Engineer: A loop glutamate, with a glutamine beside it, marks this site on an mRNA interferase from Bacillales. The target sequence is MKRGDVYLADLSPVKGSEQGGKRPVVIIQNNTGNKYSPTVIVAAITGKINKAKIPTHVEIDADTYHLDMDSVILLEQIRTIDKKRLLERLTNLSEEKMKEVDNALAISVDLHPLT

The starting binder, a helical miniprotein, is GIKQLIVAYLEYLEAILSGSGIREAWQRFQRAQEENDYGWDVLDFAMEELTAAQARKKSDEELMAMYEAWERQ

Predicted starting complex, target first:
């Protein structure tokens, strides 16, 4: 797995039903951690939203990335999850899209833009 | 409760939009997440349906009922 990969992830509670907890996430962890760590840092992906554009939200086009619908990456909704919760790789984001992700992530954690 | 989490998240989004107070709002949101073990989709509900001002005017019970109705869609 690599930074910029989009996975279907099982985000269900540890106890209870596992159905309905699956959603796409993008890997934002560095590739050293992706290789050696049992955990991974991800950002949530959701369907298209009609709210005002938020600078931590990055739009991804369904046709370009072979998704069911236009989606939004939510860089303010980041979590560390066990790699076992990653089910299947759906797609990967271009370098250009990942530059947008990097900028949004910097905003979400109150960093100065580096690039 | 659910209100603490929803209000903290929506205030964090407002701070991001304004460019001011992001670190403080992020810290309150992280604390709210640690204290409230709700499903990840509660944040999606809050973002889609409410503003911080609207959420502050509602009780925990009202917000929970709205979330449960939203989830059943």
């Amino acid at each position: 797995m690599k930074r910029g990969d989009v996975y279907l992830a099982d985000l269900s509670p540890v106890k209870g039903s596992e159905q309905g907890g699956k959603r796409p996430v993008v890997i934002i962890q560095n590739n050293t951690g992706n290789k050696y760590s049992p955990t991974v840092i991800v950002a949530a992906i959701t369907g298209k939203i009609n709210k005002a554009k938020i600078p931590t939200h990055v739009e991804i086009d369904a046709d370009t990335y072979h998704l069911d619908m236009d989606s939004v990456i939510l860089l303010e909704q980041i979590r560390t999850i066990d790699k076992k919760r990653l089910l299947e790789r759906l797609t990967n984001l271009s370098e250009e899209k990942m530059k947008e992700v990097d900028n949004a992530l910097a905003i979400s954690v109150d960093l100065h833009p580096l690039t | 409760g659910i209100k603490q989490l929803i209000v903290a998240y929506l205030e964090y989004l407002e701070a991001i939009l304004s460019g001011s107070g992001i670190r403080e709002a992020w810290q309150r949101f992280q604390r709210a997440q640690e204290e409230n073990d709700y499903g990840w989709d509660v944040l999606d509900f809050a973002m889609e349906e409410l503003t911080a001002a609207q959420a502050r005017k509602k009780s925990d019970e009202e917000l929970m009922a709205m979330y449960e109705a939203w989830e059943r869609q």

How do they meet?

Analyst: Every structure and outcome here is computed, and none is checked by experiment. The binder's first helix lies over that pair, the target's E76 and Q77, and reaches I54 through T56. Its second helix meets the target's D110, and its third faces target R23 and R79. Each variant is compared with the parent sequence, meaning the best design so far.

Engineer: Binder Y12 rests against target E76 and hydrogen-bonds to the backbone of S108. What does Y12→F do?

Analyst: The score is essentially unchanged, so Y12 stays. Phenylalanine keeps the E76 contact but lacks the hydroxyl for the hydrogen bond, which suggests that bond is dispensable in this setting.

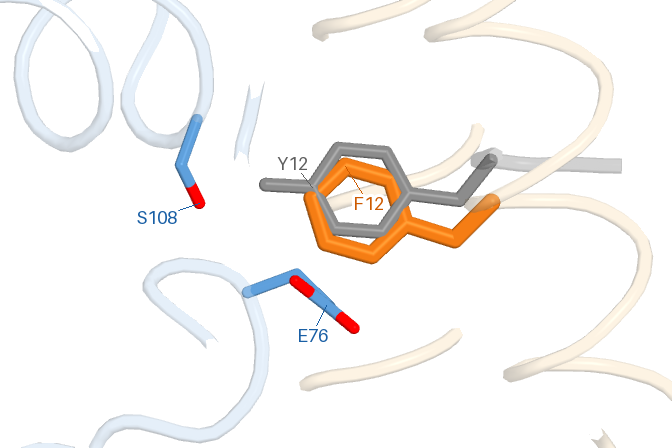
Y12→F beside target E76 and S108, with the old side chain gray, the new one orange and target residues blue. In every panel, a dashed line is a polar contact in that particular model; some don't hold up in repeat predictions, and the text doesn't count them.

Engineer: What about Q30→M with W40→S? Q30 has no lasting target contact, while W40 lies against the target's L11, A44, Q77 and R79.

Analyst: That is a predicted gain, and both substitutions are kept. S40 hydrogen-bonds to target R23, M30 makes no regular contact, and the binder's own R23 loses its bond to the backbone of target D110. A small polar residue may suit this spot beside an arginine, though neither substitution is isolated.

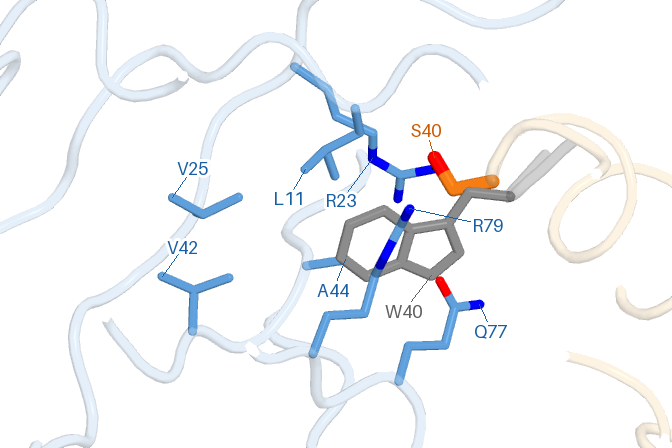
W40→S among target L11, R23, Q77 and R79.

Engineer: Binder I22 touches target D110, and S40 has that bond to target R23. How does I22→T with S40→F fare?

Analyst: It is predicted to bind worse, with no reliable placement on the target. Phenylalanine cannot make serine's side-chain bond and threonine offers less nonpolar surface, so either could be responsible.

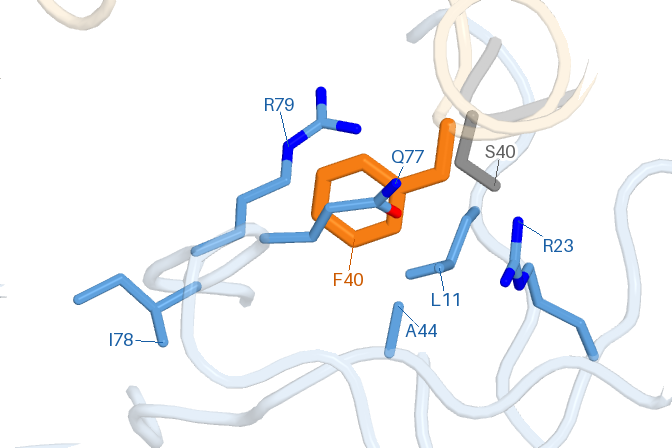
S40→F near target L11, R23, Q77 and R79.

Engineer: And L17→M with Y38→L? L17 sits against target I54, and Y38 only grazes P13.

Analyst: The variant scores level with the parent sequence and is set aside. M17 still meets I54, while L38 brushes target P13 and R79. Exchanging one nonpolar side chain for another seems tolerated against I54.

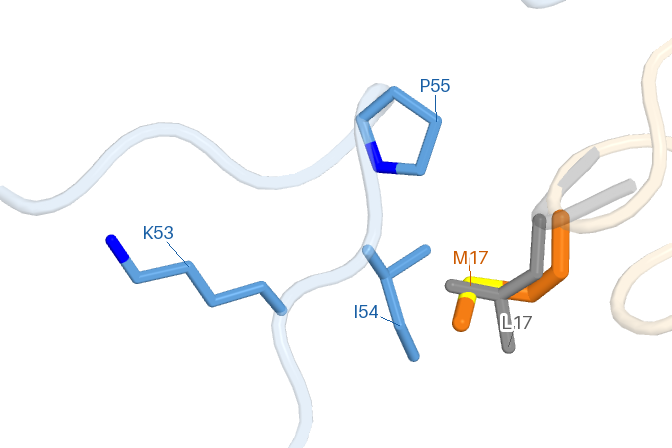
L17→M beside target K53, I54 and P55.

Engineer: Binder E48 just brushes the target's K48. What comes of E48→L?

Analyst: This one is superior by the score and becomes the parent sequence. L48 settles against target K48 and N50, and the backbone of binder S40 gains a bond to target R23. Lysine has a long hydrocarbon stem, and covering it is probably worth more than a loose attraction between charges.

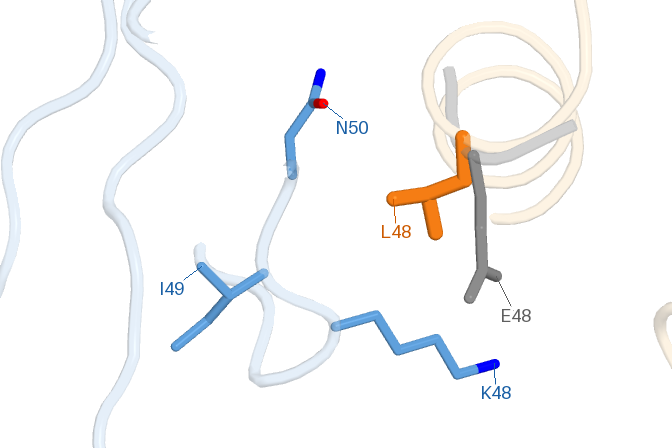
E48→L beside target K48, I49 and N50.

Engineer: Binder Y9 lies against and hydrogen-bonds to target E76 and Q77, and L13 also touches E76. What happens with Y9→H and L13→H?

Analyst: A large predicted loss follows, and the binder has no dependable position. Histidine is shorter than tyrosine and more polar than leucine, so the pair may sacrifice both hydrogen-bond reach and nonpolar cover. Their shares cannot be separated.

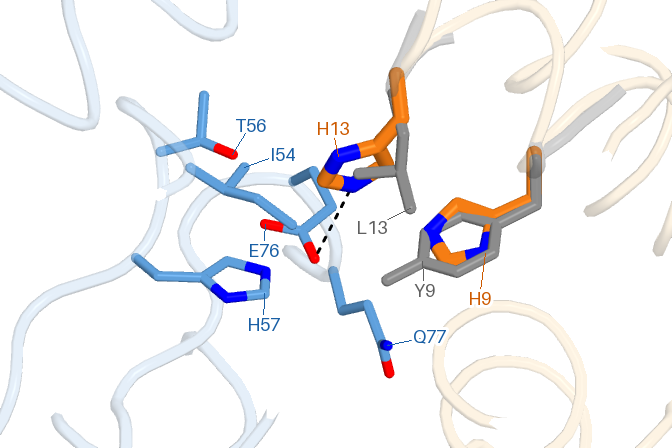
Y9→H and L13→H near target I54, E76 and Q77.

Engineer: What of Y12→H with W26→H? Y12 still meets target E76 and the S108 backbone, and W26 leans on V109.

Analyst: The pair is predicted to bind better and is carried forward. H12 keeps the S108 bond and H26 keeps the V109 contact. Binder M30 now reaches target I78, Q33 bonds to the I78 backbone, and S40 shifts its packing from target R23 to L11. Smaller rings may let the second helix sit closer, though neither histidine can be credited alone.

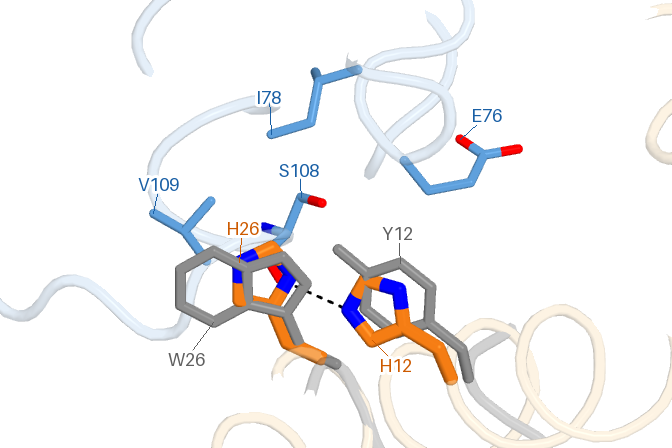
Y12→H and W26→H with target E76, I78, S108 and V109.

Engineer: Binder I16 rests on target P55 and T56. How does I16→L compare?

Analyst: It is far inferior by the score. L16 touches the same residues, but H12 loses its bond to target S108, and binder I22 and R23 lose their packing against D110. Leucine branches farther from the backbone than isoleucine, and that shape may nudge the neighboring contacts out of place.

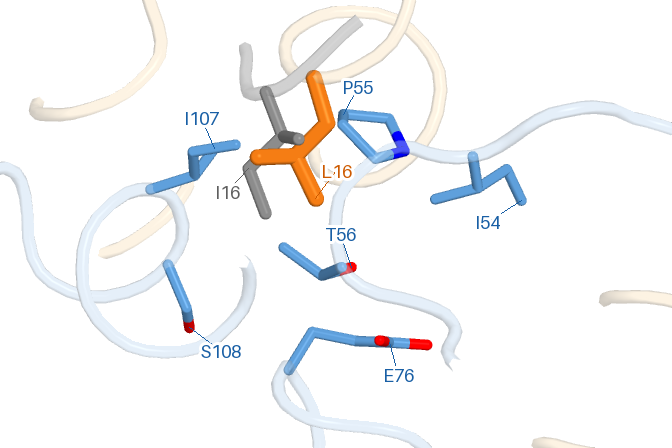
I16→L near target P55, T56, I107 and S108.

Engineer: Binder Q33 bonds to the target's I78 backbone and lies along R79, while Y67 skims Q19. What about Q33→S with Y67→W?

Analyst: The prediction is a large loss, with no trustworthy arrangement of the complex. Serine is probably too short to reach I78, although the added bulk of tryptophan could also interfere.

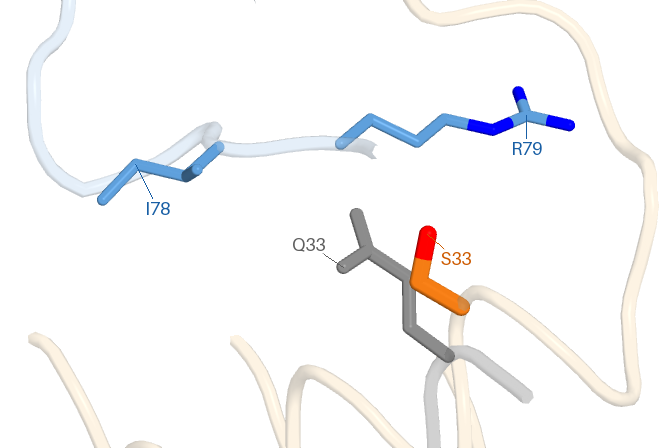
Q33→S beside target I78 and R79.

Engineer: Binder Q4 has no regular partner on the target. What does Q4→E do?

Analyst: The score hardly moves, and Q4 is retained. E4 also stays clear of the target. Salt bridges appear from binder D37 to target R79 and from binder D41 to target R23, without a net predicted benefit.

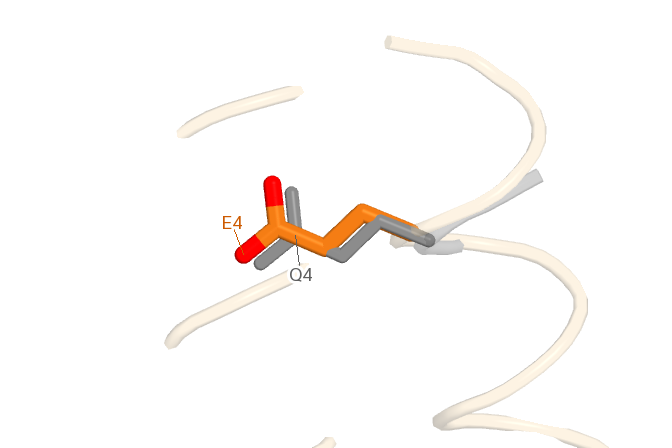
Q4→E, with no target residue close enough to draw.

Engineer: In the binder's loop, D37 touches target P13 and V14 and bonds to the backbone of V14 and K15. Y38 grazes P13. How do D37→E and Y38→R fare?

Analyst: Together they are predicted to bind worse. E37 keeps only the V14 contact, while R38 forms a salt bridge with target E18. Glutamate's extra carbon likely carries its carboxylate past the backbone groups, though the arginine may share the blame.

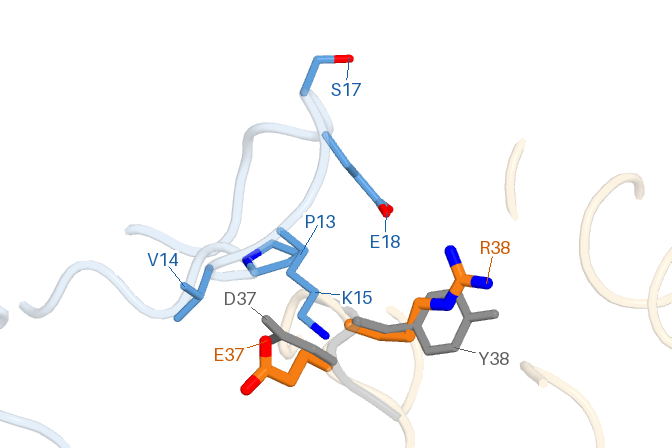
D37→E and Y38→R along target P13, V14, K15 and E18.

Engineer: What about Y67→S alone, given that light touch on target Q19?

Analyst: It is a draw by the score, and the parent sequence stands. S67 has no consistent target contact, so the ring seems to add little. That hints at Q33→S as the cause of the earlier paired loss, without clearing tryptophan.

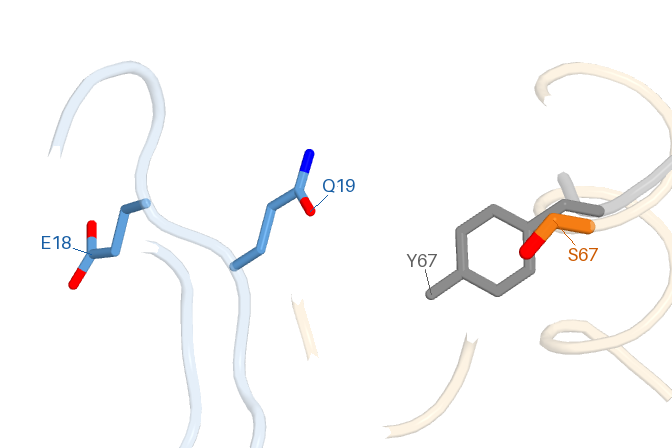
Y67→S near target E18 and Q19.

Engineer: Binder H26 leans on target V109, and V42 has no lasting target contact. What follows from H26→M with V42→H?

Analyst: A predicted loss. M26 still touches V109 and H42 stays off the target, so the contacts do not explain it. A compact ring may fit position 26 better, or histidine at 42 may unsettle the binder's fold.

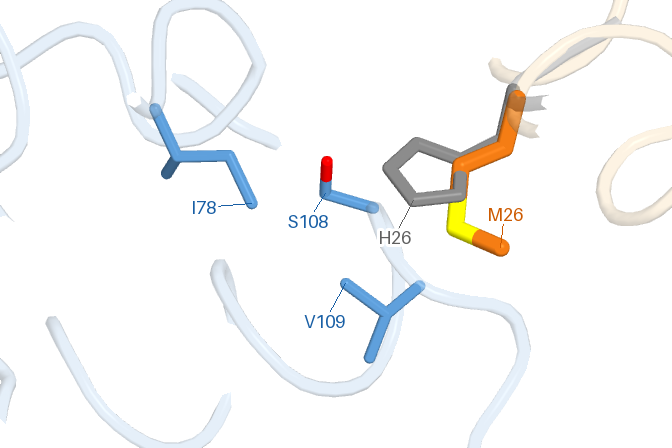
H26→M near target I78, S108 and V109.

Engineer: Binder M47 lightly touches target K48, H57, L74 and E76. What does M47→I change?

Analyst: The variant is inferior by the score. I47 grazes target I49, H57 and E76, and the neighboring L48 loses its hold on target K48. Methionine's flexible, unbranched chain probably accommodates this uneven surface more easily.

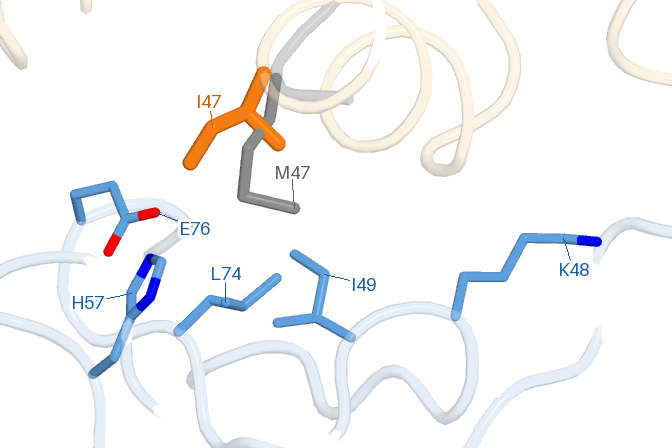
M47→I among target K48, I49, H57, L74 and E76.

Engineer: Binder S40 touches target L11 and bonds to target R23, while E71 brushes Q19. What about S40→W with E71→L?

Analyst: It is predicted to bind much worse. W40 spreads across target L11, A44, Q77, I78 and R79, but the R23 bonds go, M30 leaves I78, and L71 finds no partner. Every comparison at position 40 favors serine over an aromatic ring, perhaps because bulk props the helices away, although each includes a second substitution.

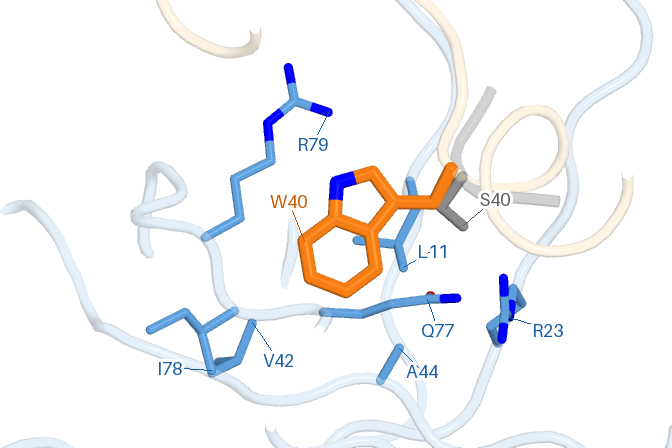
S40→W among target L11, R23, Q77, I78 and R79.

Engineer: Binder I22 lies against target D110. How does I22→L do?

Analyst: The result is a large predicted loss. L22 still meets D110, but M30 loses target I78 and S40 trades L11 for target R23. The altered shape may shift the second helix. The earlier threonine variant is also consistent with a preference for isoleucine here.

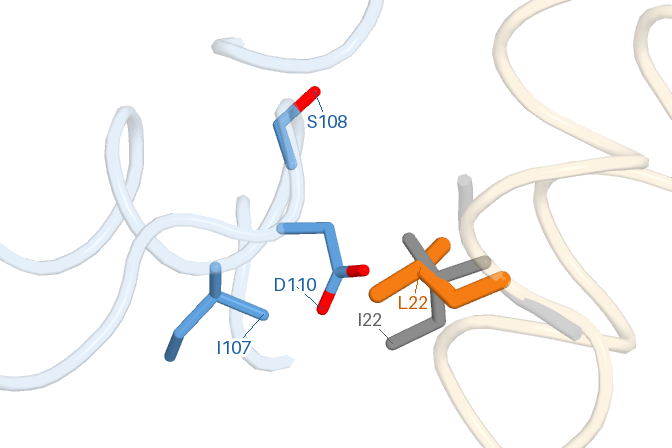
I22→L near target I107, S108 and D110.

Engineer: Binder L13 now touches target I54 and E76. What does L13→I give?

Analyst: A predicted gain, and the substitution is kept. I13 holds I54 but lets go of E76, while binder M47 gains contact with target L74. Isoleucine may fit the nonpolar I54 without crowding the glutamate.

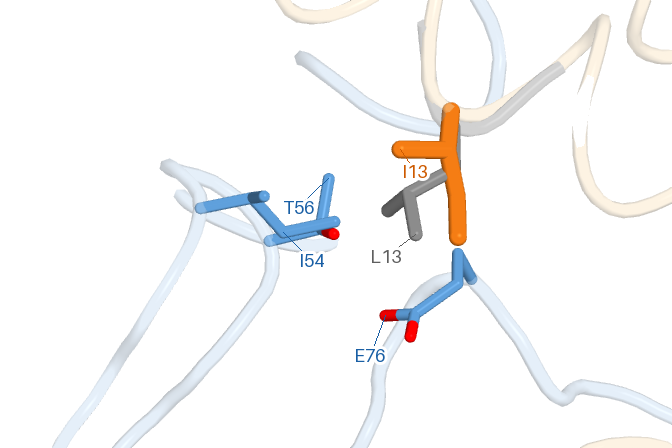
L13→I beside target I54, T56 and E76.

Engineer: Which design comes out best overall?

Analyst: That last variant, which carries Y12→H, L13→I, W26→H, Q30→M, W40→S and E48→L. It is predicted to bind far better than the start, with a confidently modelled interface. Its sequence is GIKQLIVAYLEHIEAILSGSGIREAHQRFMRAQEENDYGSDVLDFAMLELTAAQARKKSDEELMAMYEAWERQ

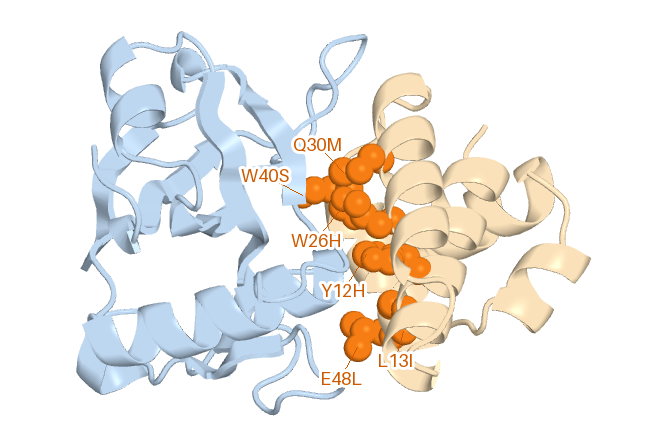
The final complex, with the target pale blue, the binder pale orange and side chains that differ from the start as orange spheres.

Engineer: What does this target want from a binder?

Analyst: On the binder's first helix, the predictions favor Y9 bonding to target E76 and Q77, H12 reaching the S108 backbone, and nonpolar residues along I54 through T56, specifically isoleucine at 13 and 16. On the second, they favor I22 and a salt-bridging R23 at target D110, a compact H26 by V109, and M30 and a long, polar Q33 at I78.

Beyond that, they favor a short D37 for the backbone of target V14 and K15, a small S40 and an acidic D44 at target R23, a flexible M47 by L74, and a nonpolar L48 along target K48. Support for residues changed only in pairs is less certain, and binder R23 and D44 are never varied.

The predictions argue against leucine at 16 or 22, isoleucine at 47, histidines at 9 and 13 together, and probably aromatic bulk at 40. Extra salt bridges alone bring no evident predicted gain, and side-chain shape appears to matter as much as chemical class.